User: The target is a metal-binding protein from Methanosphaera.

Target sequence: MSNIEYEVKRQRKTLTTKEFYDRFSNFEVVQGYCRGCSRYNTNYSCSPLDIDIQNYIESYDYIDIVITQLFFNKEDYQAIYSPDELNDILNNTFFIEKKKTVDILLDEEKKYVKSECITGPCNYCRSDCKKEYDECIHPEIRRYSLASLGIDSAKILKDLFNIDLILIEGKLPKYLNNVSSILYSK

Starting minibinder sequence: MTEEERRELIRILARLMANFGISLGFDFNYSSESPLEKFSEEELRELAKHLAEKFGMSVEDFRR

In silico complex, binder last:
């Protein structure tokens, strides 16, 4: 395994769901991004969704937005990696820390009367579930992604956290970001 | 646009989409050109504009 060292910084901010939706919903642009994904229209957690998205989000009182950043050492982000090496590094760094954040948020669902994490896309069914079923058969497990809900995660990073995206071309970026969230009512 | 121009734009967009997904840490497979082949010319140009804006760049900055 690659022994890439990194530091993790987590930040959390709370908004009302009304403010969150008003500020960060950009459905037409974000759906444009989703249409470019191979998973578009393949499962019930990805765009297009068959729900009233604004009503879904605003049916909860609050949202906590959790940013997980990984920072890499200069020696490591200056190096050139093959695609396979980069993927191995990501699996041993970024996806480990993303899973930790997702697991924390899923556990936090238990402490609220009404809550749901936005941690998708869903990977529970082994095949593309729209090919198998006329509706989601595991709604208690299914979690949406921010993108499927038409939420502009790049704007969240920029406006709330002052984080710019970094273009990646064969190098490990200086930092990577995960945006996760939990909708809740107390 | 010509067929050649269209293919070049799709290649650029696939690279931008792959960078966008990785930069946000998604488990998305944006590296495929296949989904983009269904976009109209207007949709391709609009996607290109919005993606380049997110990186503070022009679409031309991604040419080889």
């Amino acid at each position: 395994m690659s022994n890439i060292e990194y530091e993790v910084k987590r930040q959390r901010k709370t908004l009302t769901t009304k403010e969150f939706y008003d500020r960060f919903s950009n459905f037409e642009v974000v759906q444009g991004y989703c249409r470019g994904c191979s998973r578009y229209n393949t499962n019930y957690s990805c765009s297009p969704l068959d729900i009233d998205i604004q009503n879904y989000i605003e049916s909860y009182d609050y949202i906590d937005i959790v940013i997980t950043q990984l920072f890499f050492n200069k020696e490591d982000y200056q190096a050139i990696y093959s695609p396979d090496e980069l993927n191995d590094i990501l699996n041993n760094t970024f996806f480990i820390e993303k899973k930790k954040t997702v697991d924390i948020l899923l556990d936090e669902e238990k402490k609220y009367v009404k809550s749901e994490c936005i941690t998708g896309p869903c990977n529970y069914c082994r095949s593309d579930c729209k090919k198998e079923y006329d509706e989601c058969i595991h709604p208690e497990i299914r979690r949406y992604s921010l993108a499927s809900l038409g939420i502009d995660s790049a704007k969240i990073l920029k406006d709330l956290f002052n984080i710019d995206l970094i273009l990646i071309e064969g190098k490990l970026p200086k930092y990577l970001n995960n945006v996760s969230s939990i909708l809740y009512s107390k | 646009m010509t067929e050649e121009e269209r293919r070049e734009l799709i290649r650029i967009l696939a690279r931008l989409m792959a960078n966008f997904g990785i930069s946000l840490g998604f488990d998305f497979n944006y590296s495929s050109e296949s989904p983009l082949e269904k976009f109209s010319e207007e949709e391709l140009r609009e996607l290109a504009k919005h993606l380049a804006e997110k990186f503070g760049m022009s679409v031309e900055d991604f040419r080889r």

Advisor: All structures and binding effects discussed here are computed, and none is measured.

User: What happens with Asn19 to Ile, in the binder's first helix?

Advisor: Asn19 rests against target Leu167 and Ile168 and hydrogen-bonds to the Ile168 backbone. The mutant scores above the starting design and becomes the parent sequence. Isoleucine gives up the hydrogen bond but keeps both neighbors and reaches target Glu169. A nonpolar side chain probably suits this largely greasy stretch.

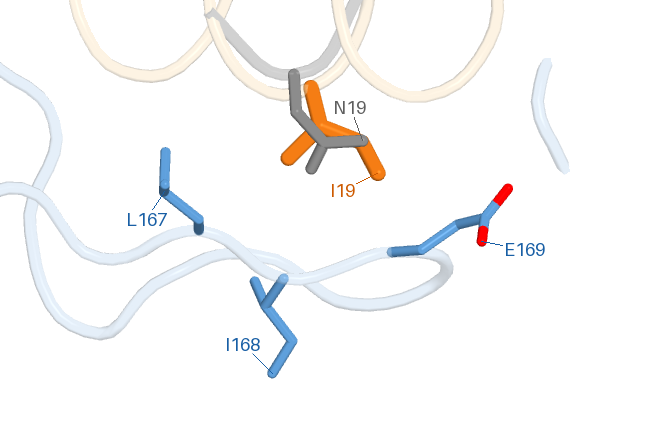
Asn19 to Ile beside target Leu167, Ile168 and Glu169, with the old side chain gray, the new one orange and target residues blue. Throughout, dashed lines are the polar contacts of just the one model drawn; the text goes by what most predictions agree on, which may be fewer bonds.

User: What about Asp27 to Asn, Leu36 to Gln and Leu51 to Asp?

Advisor: Binder Asp27 and Leu36, in the central loop, graze target Arg39 and Gly36 respectively, while Leu51, in the second helix, brushes target Tyr33. This mutant scores far below the parent sequence, with no reliable binding mode predicted. Such light contacts explain little, though making two leucines polar may disturb the binder's fold.

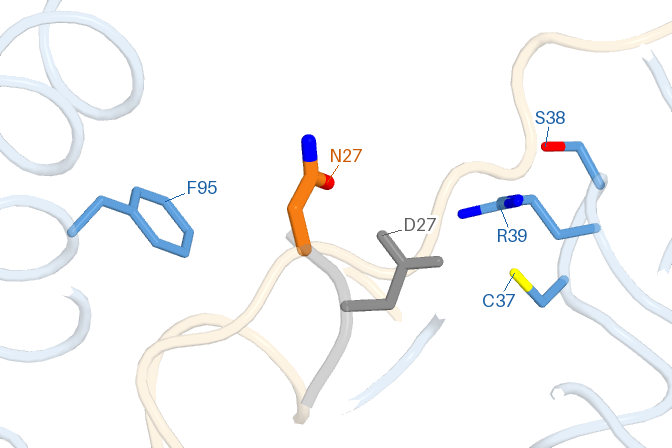
Asp27 to Asn near target Cys37, Ser38, Arg39 and Phe95.

User: And Ser23 to Arg alone?

Advisor: Ser23, in the first helix, sits against target Leu165. The result is far below the parent sequence, and the binder cannot be placed with confidence. Arginine is much longer and charged, but the contacts don't establish a cause.

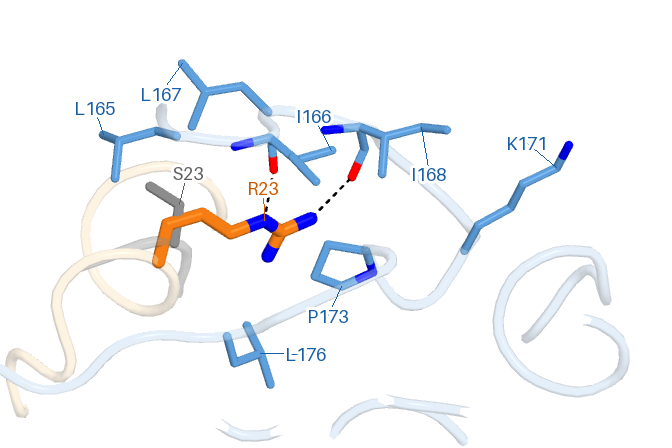
Ser23 to Arg near target Leu165, Ile166, Ile168 and Pro173.

User: How do Ile19 to Leu, Ser23 to Asp and Leu24 to Ile fare?

Advisor: All lie in the first helix. Ile19 covers target Leu167 through Glu169, Ser23 meets target Leu165, and Leu24 touches target Ser153, Ala154 and Leu165. Together they score far below the parent sequence, leaving the complex uncertain. A carboxylate beside target Leu165 could be costly, as could reshaping the two nonpolar side chains.

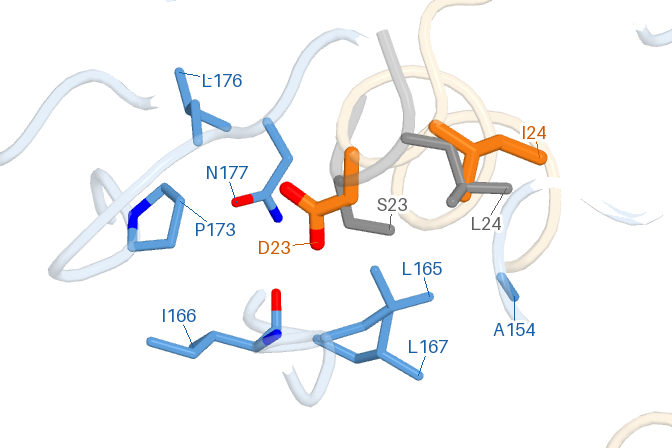
Ser23 to Asp and Leu24 to Ile, overlaid on the parent pose near target Ala154, Leu165 and Asn177.

User: What of Phe26 to Trp, Phe39 to His and Glu43 to Leu?

Advisor: In the binder's loop, Phe26 touches target Ala147 and Phe39 leans on target Arg35, which also forms a salt bridge with Glu43 of the second helix. The mutant scores below the parent sequence. Trp26 adds contact with target Tyr33 and His39 stays against target Arg35, but Leu43 only skims that arginine. The lost charge pair is a plausible cause, though it isn't tested separately.

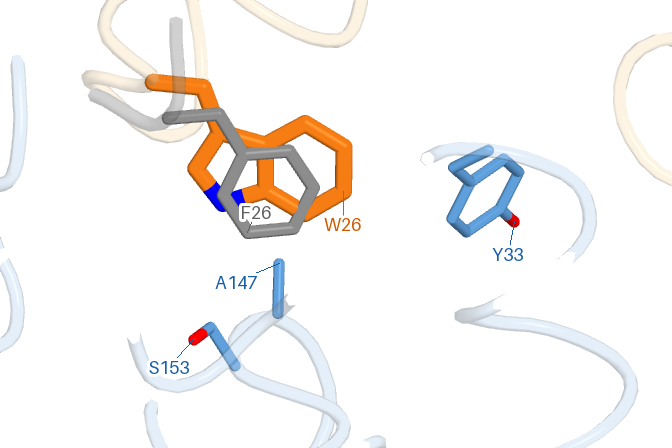
Phe26 to Trp among target Tyr33, Ala147 and Ser153.

User: Suppose the changes are Ile19 to Lys, Tyr30 to Asn and Pro35 to Trp?

Advisor: Ile19 lies along target Leu167 through Glu169. In the loop, Tyr30 covers target Gly36 and Cys37, and Pro35 also meets Gly36. This combination falls far below the parent sequence and yields no dependable pose. Putting a charge at 19 and removing the ring at 30 may both sacrifice nonpolar packing.

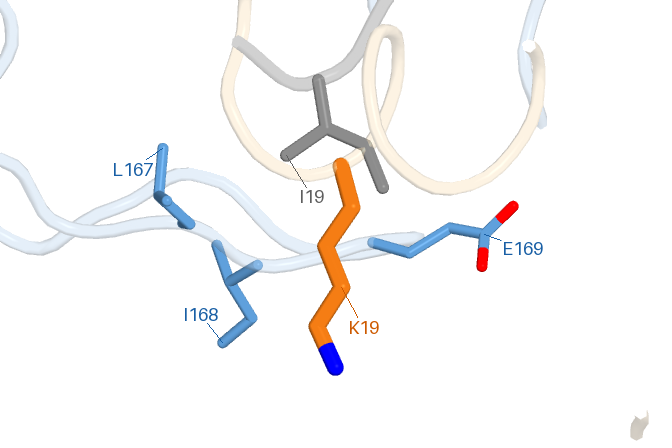
Ile19 to Lys, overlaid on the parent pose beside target Leu167, Ile168 and Glu169.

User: What about Ser23 to Arg with Asp27 to Glu and Pro35 to Arg?

Advisor: Ser23 touches target Leu165, Asp27 grazes target Arg39, and Pro35 rests on target Gly36. The mutant scores above the parent sequence and replaces it. Arg23 lies against target Leu165 and Pro173 and hydrogen-bonds to the backbone of Ile166 and Ile168. Glu27 hydrogen-bonds to target Ser153 and the Ala147 backbone, and binder Arg35 to the backbone of target Cys37, Ser38 and Tyr40.

Arginine's long reach and hydrogen-bond donors suit exposed backbone carbonyls. Since Arg23 alone scores far below the same parent, it apparently needs one or both companion changes.

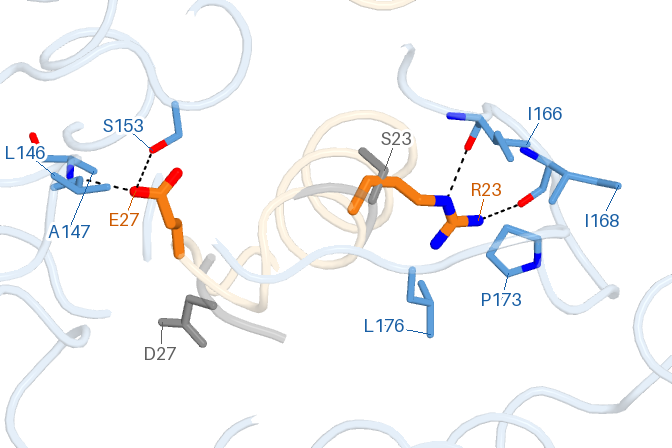
Ser23 to Arg and Asp27 to Glu near target Ala147, Ser153, Ile166, Ile168 and Pro173.

User: How about Asn29 to Asp, Ser32 to Tyr and Lys54 to Ala?

Advisor: In the loop, Asn29 hydrogen-bonds to target Ser38 through both backbone and side chain, while Ser32 has no lasting contact. Lys54, in the second helix, pairs with target Asp152 and touches Ala154. The mutant lands far below the parent sequence. Asp29 keeps a hydrogen bond to target Ser38 but loses the backbone pairing, Tyr32 settles on target Gly36 and Cys37, and Ala54 forfeits the salt bridge. The bulky tyrosine may shift the loop, but this mutant cannot assign blame.

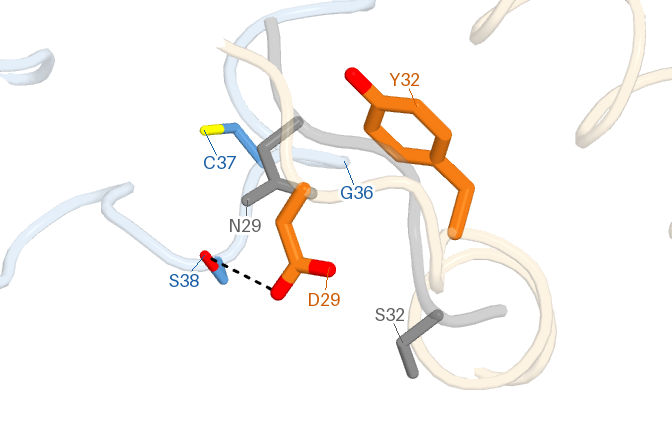
Asn29 to Asp and Ser32 to Tyr beside target Gly36, Cys37 and Ser38.

User: And Ser32 to Tyr with Phe62 to Leu and Arg63 to Met?

Advisor: Neither Ser32 nor the two residues in the binder's tail touch the target consistently. The mutant scores far below the parent sequence, with no trustworthy placement. Lost contacts can't explain this, so the effect may run through the binder's own shape.

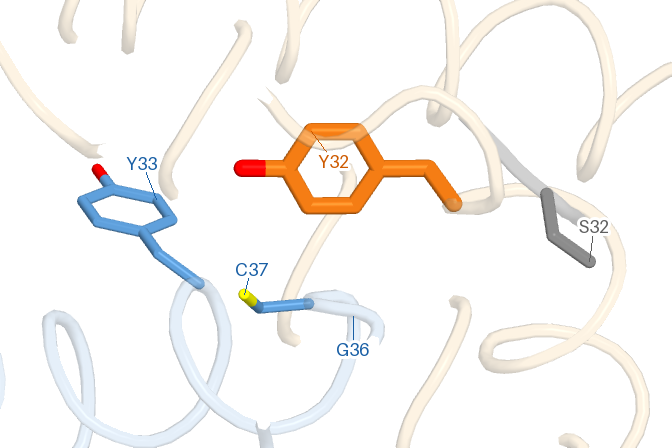
Ser32 to Tyr near target Tyr33, Gly36 and Cys37.

User: What comes of Glu27 to Lys, Phe28 to Leu and Leu36 to Met?

Advisor: In the loop, Glu27 hydrogen-bonds to target Ala147 and Ser153, Phe28 nestles against target Tyr33, Cys34 and Ala147, and Leu36 skims target Gly36. These changes put the mutant far below the parent sequence, and no clear pose emerges. Reversing the charge at 27 and removing the ring at 28 are both suspects.

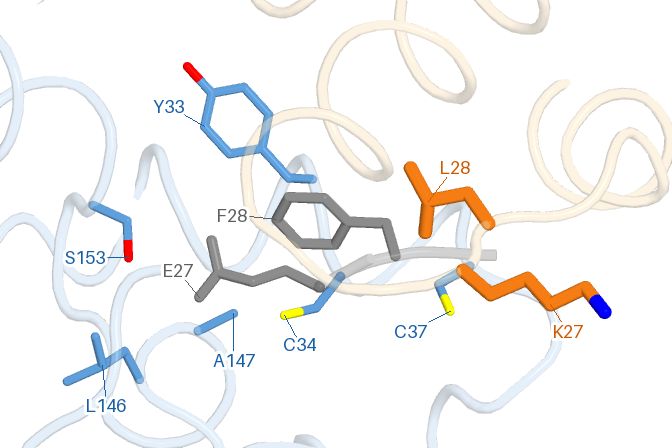
Glu27 to Lys and Phe28 to Leu, overlaid on the parent pose near target Tyr33, Cys34, Ala147 and Ser153.

User: What about Phe26 to Glu, Asn29 to Asp and Arg35 to Lys?

Advisor: Phe26 now sits against target Leu90, Phe94 and Phe95. Asn29 bonds to target Ser38, and binder Arg35 to the backbone of target Cys37, Ser38 and Tyr40. The mutant scores far below the parent sequence, its position unresolved. Glutamate probably suits that greasy patch poorly, and lysine cannot span backbone carbonyls as arginine's broad tip can.

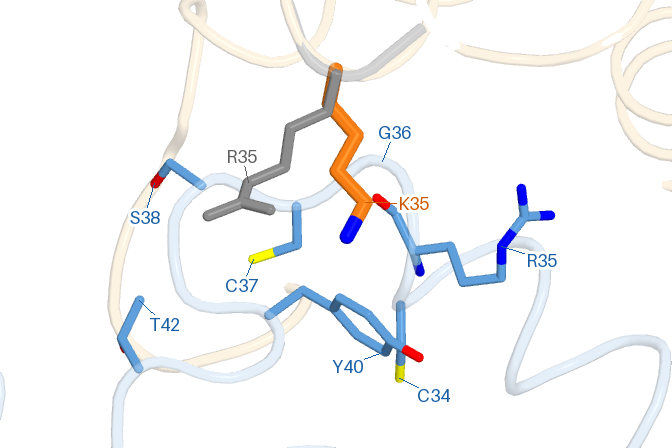
Binder Arg35 to Lys, overlaid on the parent pose beside target Cys37, Ser38 and Tyr40.

User: And Arg35 to Lys with Leu16 to Val and Phe28 to Pro?

Advisor: Binder Arg35 holds the same backbone stretch, Leu16 in the first helix touches target Leu167, and Phe28 meets target Tyr33, Cys34 and Ala147. The score is far below that of the parent sequence, without a credible pose. Both lysine mutants fare poorly, but here valine's shorter reach or proline's constraint on the loop could also be responsible.

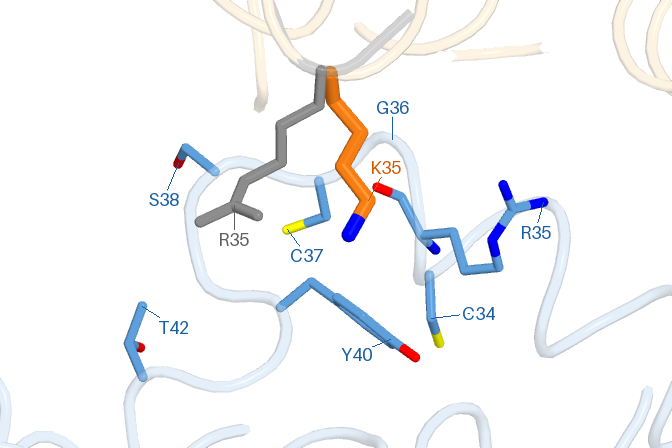
Binder Arg35 to Lys, overlaid on the parent pose near target Gly36, Cys37, Ser38 and Tyr40.

User: How do Arg15 to His, Arg23 to Met and His50 to Tyr do?

Advisor: Arg15, in the first helix, forms a salt bridge with target Glu169, and Arg23 bonds to the backbone of target Ile166 and Ile168. His50, in the second helix, lies against target Val29 and Tyr33. The mutant scores far below the parent sequence and cannot be positioned reliably. Methionine's side chain donates no hydrogen bonds and histidine is mostly uncharged, so two polar anchors are probably lost.

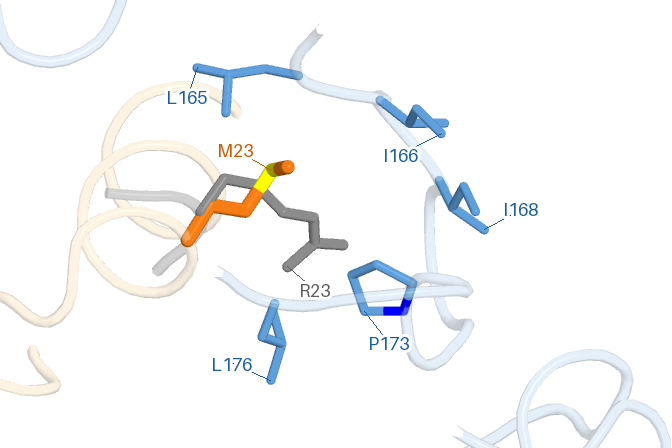
Arg23 to Met near target Leu165, Ile166, Ile168, Pro173 and Leu176.

User: What happens with Asn29 to Asp, Lys54 to Ala and Met57 to Lys?

Advisor: Asn29 bonds to target Ser38, Lys54 pairs with target Asp152, and Met57, just past the second helix, touches target Leu167. This mutant scores far above the parent sequence and takes its place. Asp29 retains the backbone pairing with target Ser38, while Ala54 and Lys57 only brush the target. Binder Leu24 and Gly25 gain backbone hydrogen bonds to target Val179 and Asn178, and binder Phe26 leaves the Leu90 patch.

Better seating along that target strand may explain the gain. The changes at 29 and 54 score far below the same parent when joined by Tyr32 instead of Lys57, so the third change matters, whether Tyr32 hurts, Lys57 helps, or both.

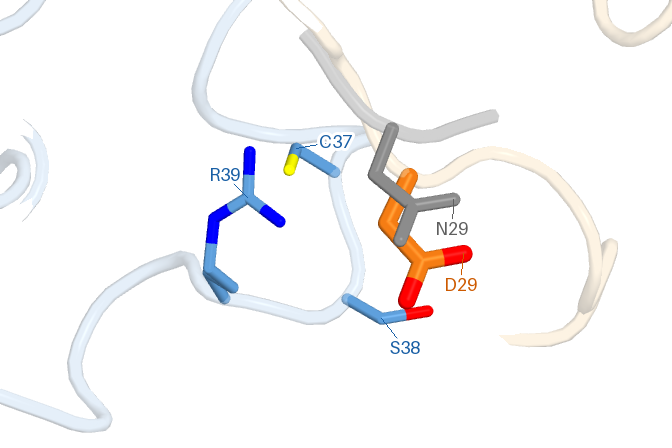
Asn29 to Asp beside target Cys37, Ser38 and Arg39.

User: What of Ser32 to Tyr, Arg45 to Ile and Phe62 to Leu?

Advisor: Ser32 now grazes target Ser38, Arg45 in the second helix has no stable contact, and Phe62 rests on target Leu167. The mutant comes in below the parent sequence. Tyr32 and Ile45 find no steady partner, and the smaller Leu62 hardly reaches target Leu167. The backbone bonds to target Asn178 and Val179 also disappear, which may account for the drop.

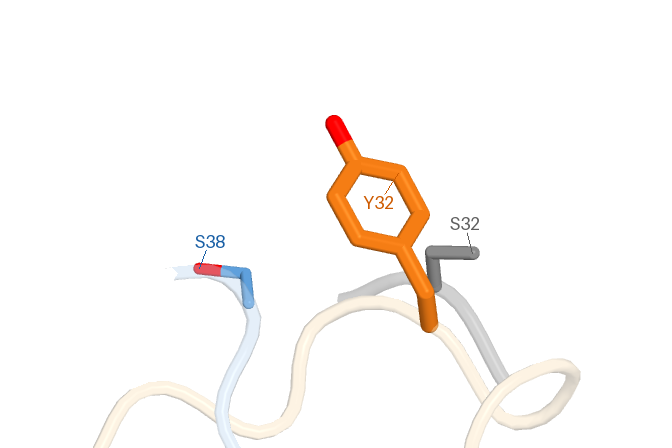
Ser32 to Tyr near target Ser38.

User: And Ile22 to Gln, Ser32 to Tyr and Asp61 to Glu?

Advisor: Ile22, in the first helix, touches target Leu90, Ser32 skims target Ser38, and Asp61 in the tail has no regular partner. The mutant scores far below the parent sequence. Gln22 still meets target Leu90, Tyr32 lies on target Gly36, and Glu61 stays free. Binder Arg23 loses its contacts with target Leu176 and Asn177. A polar amide is probably a poor partner for leucine, though Tyr32 is also a suspect.

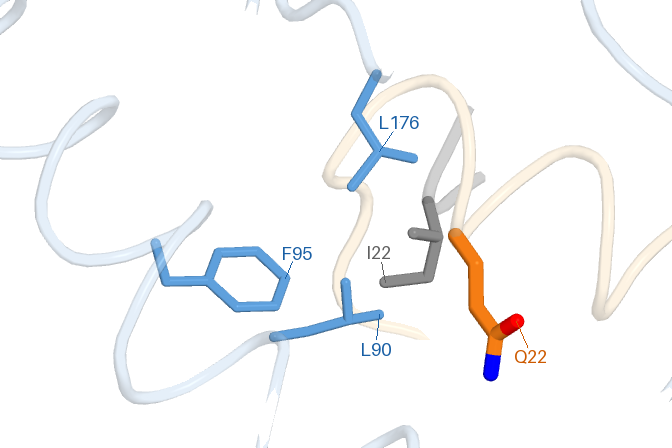
Ile22 to Gln near target Leu90, Phe95 and Leu176.

User: What does Glu27 to Asp do alone?

Advisor: Glu27 now lies against target Phe95 and makes a backbone hydrogen bond with target Arg39. The change scores below the parent sequence. Asp27 forms a salt bridge with target Arg39, but the Phe95 contact goes, as does the bond between binder Leu24 and target Val179. The shorter side chain may pull the loop out of position, costing more than the charge pair returns.

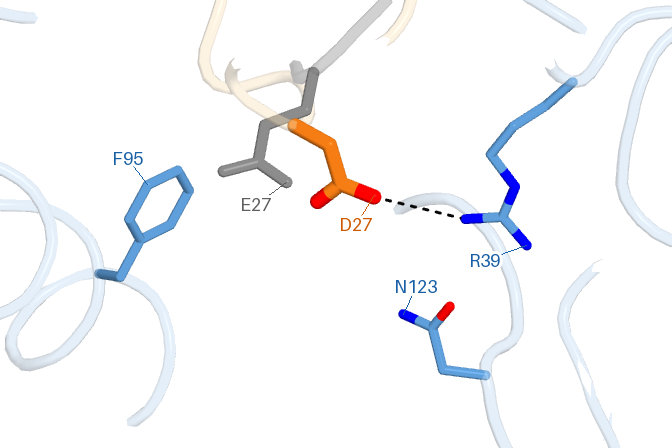
Glu27 to Asp among target Arg39, Phe95 and Asn123.

User: Which design is best overall, and what does this target want?

Advisor: The best carries Asn19 to Ile, Ser23 to Arg, Asp27 to Glu, Asn29 to Asp, Pro35 to Arg, Lys54 to Ala and Met57 to Lys. It scores far above the start, with a confidently predicted interface.

Final sequence: MTEEERRELIRILARLMAIFGIRLGFEFDYSSESRLEKFSEEELRELAKHLAEAFGKSVEDFRR

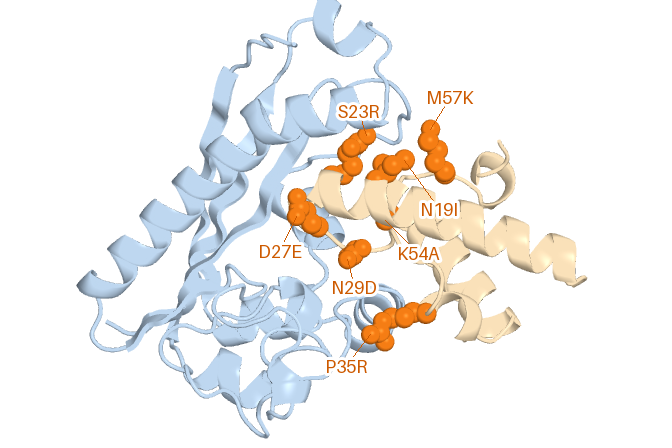
The final complex, with the target pale blue, the binder pale orange and the side chains that differ from the start as orange spheres.

The predictions favor nonpolar cover for target Leu165 through Leu167, supplied by binder Leu16, Ile19, Phe20, Leu24, Phe55 and Phe62. Binder Ile22 covers target Leu90, and the rings of Phe20, Phe28, Tyr30 and His50 gather around target Tyr33 and Gly36.

They also favor hydrogen bonds to the target's backbone, from arginines at binder positions 23 and 35, introduced together with Glu27, and from the main chain at 24, 25 and 29. Position 27 does better with glutamate than aspartate. Salt bridges persist from binder Arg15 to target Glu169 and from binder Glu43 to target Arg35, while the one to target Asp152 appears dispensable.

The predictions discourage tyrosine at binder position 32, lysine at 35, polar replacements at 19, 22 and 26, and loss of the rings at 28 and 30. Each of these appears only alongside other changes, so its individual cost remains uncertain.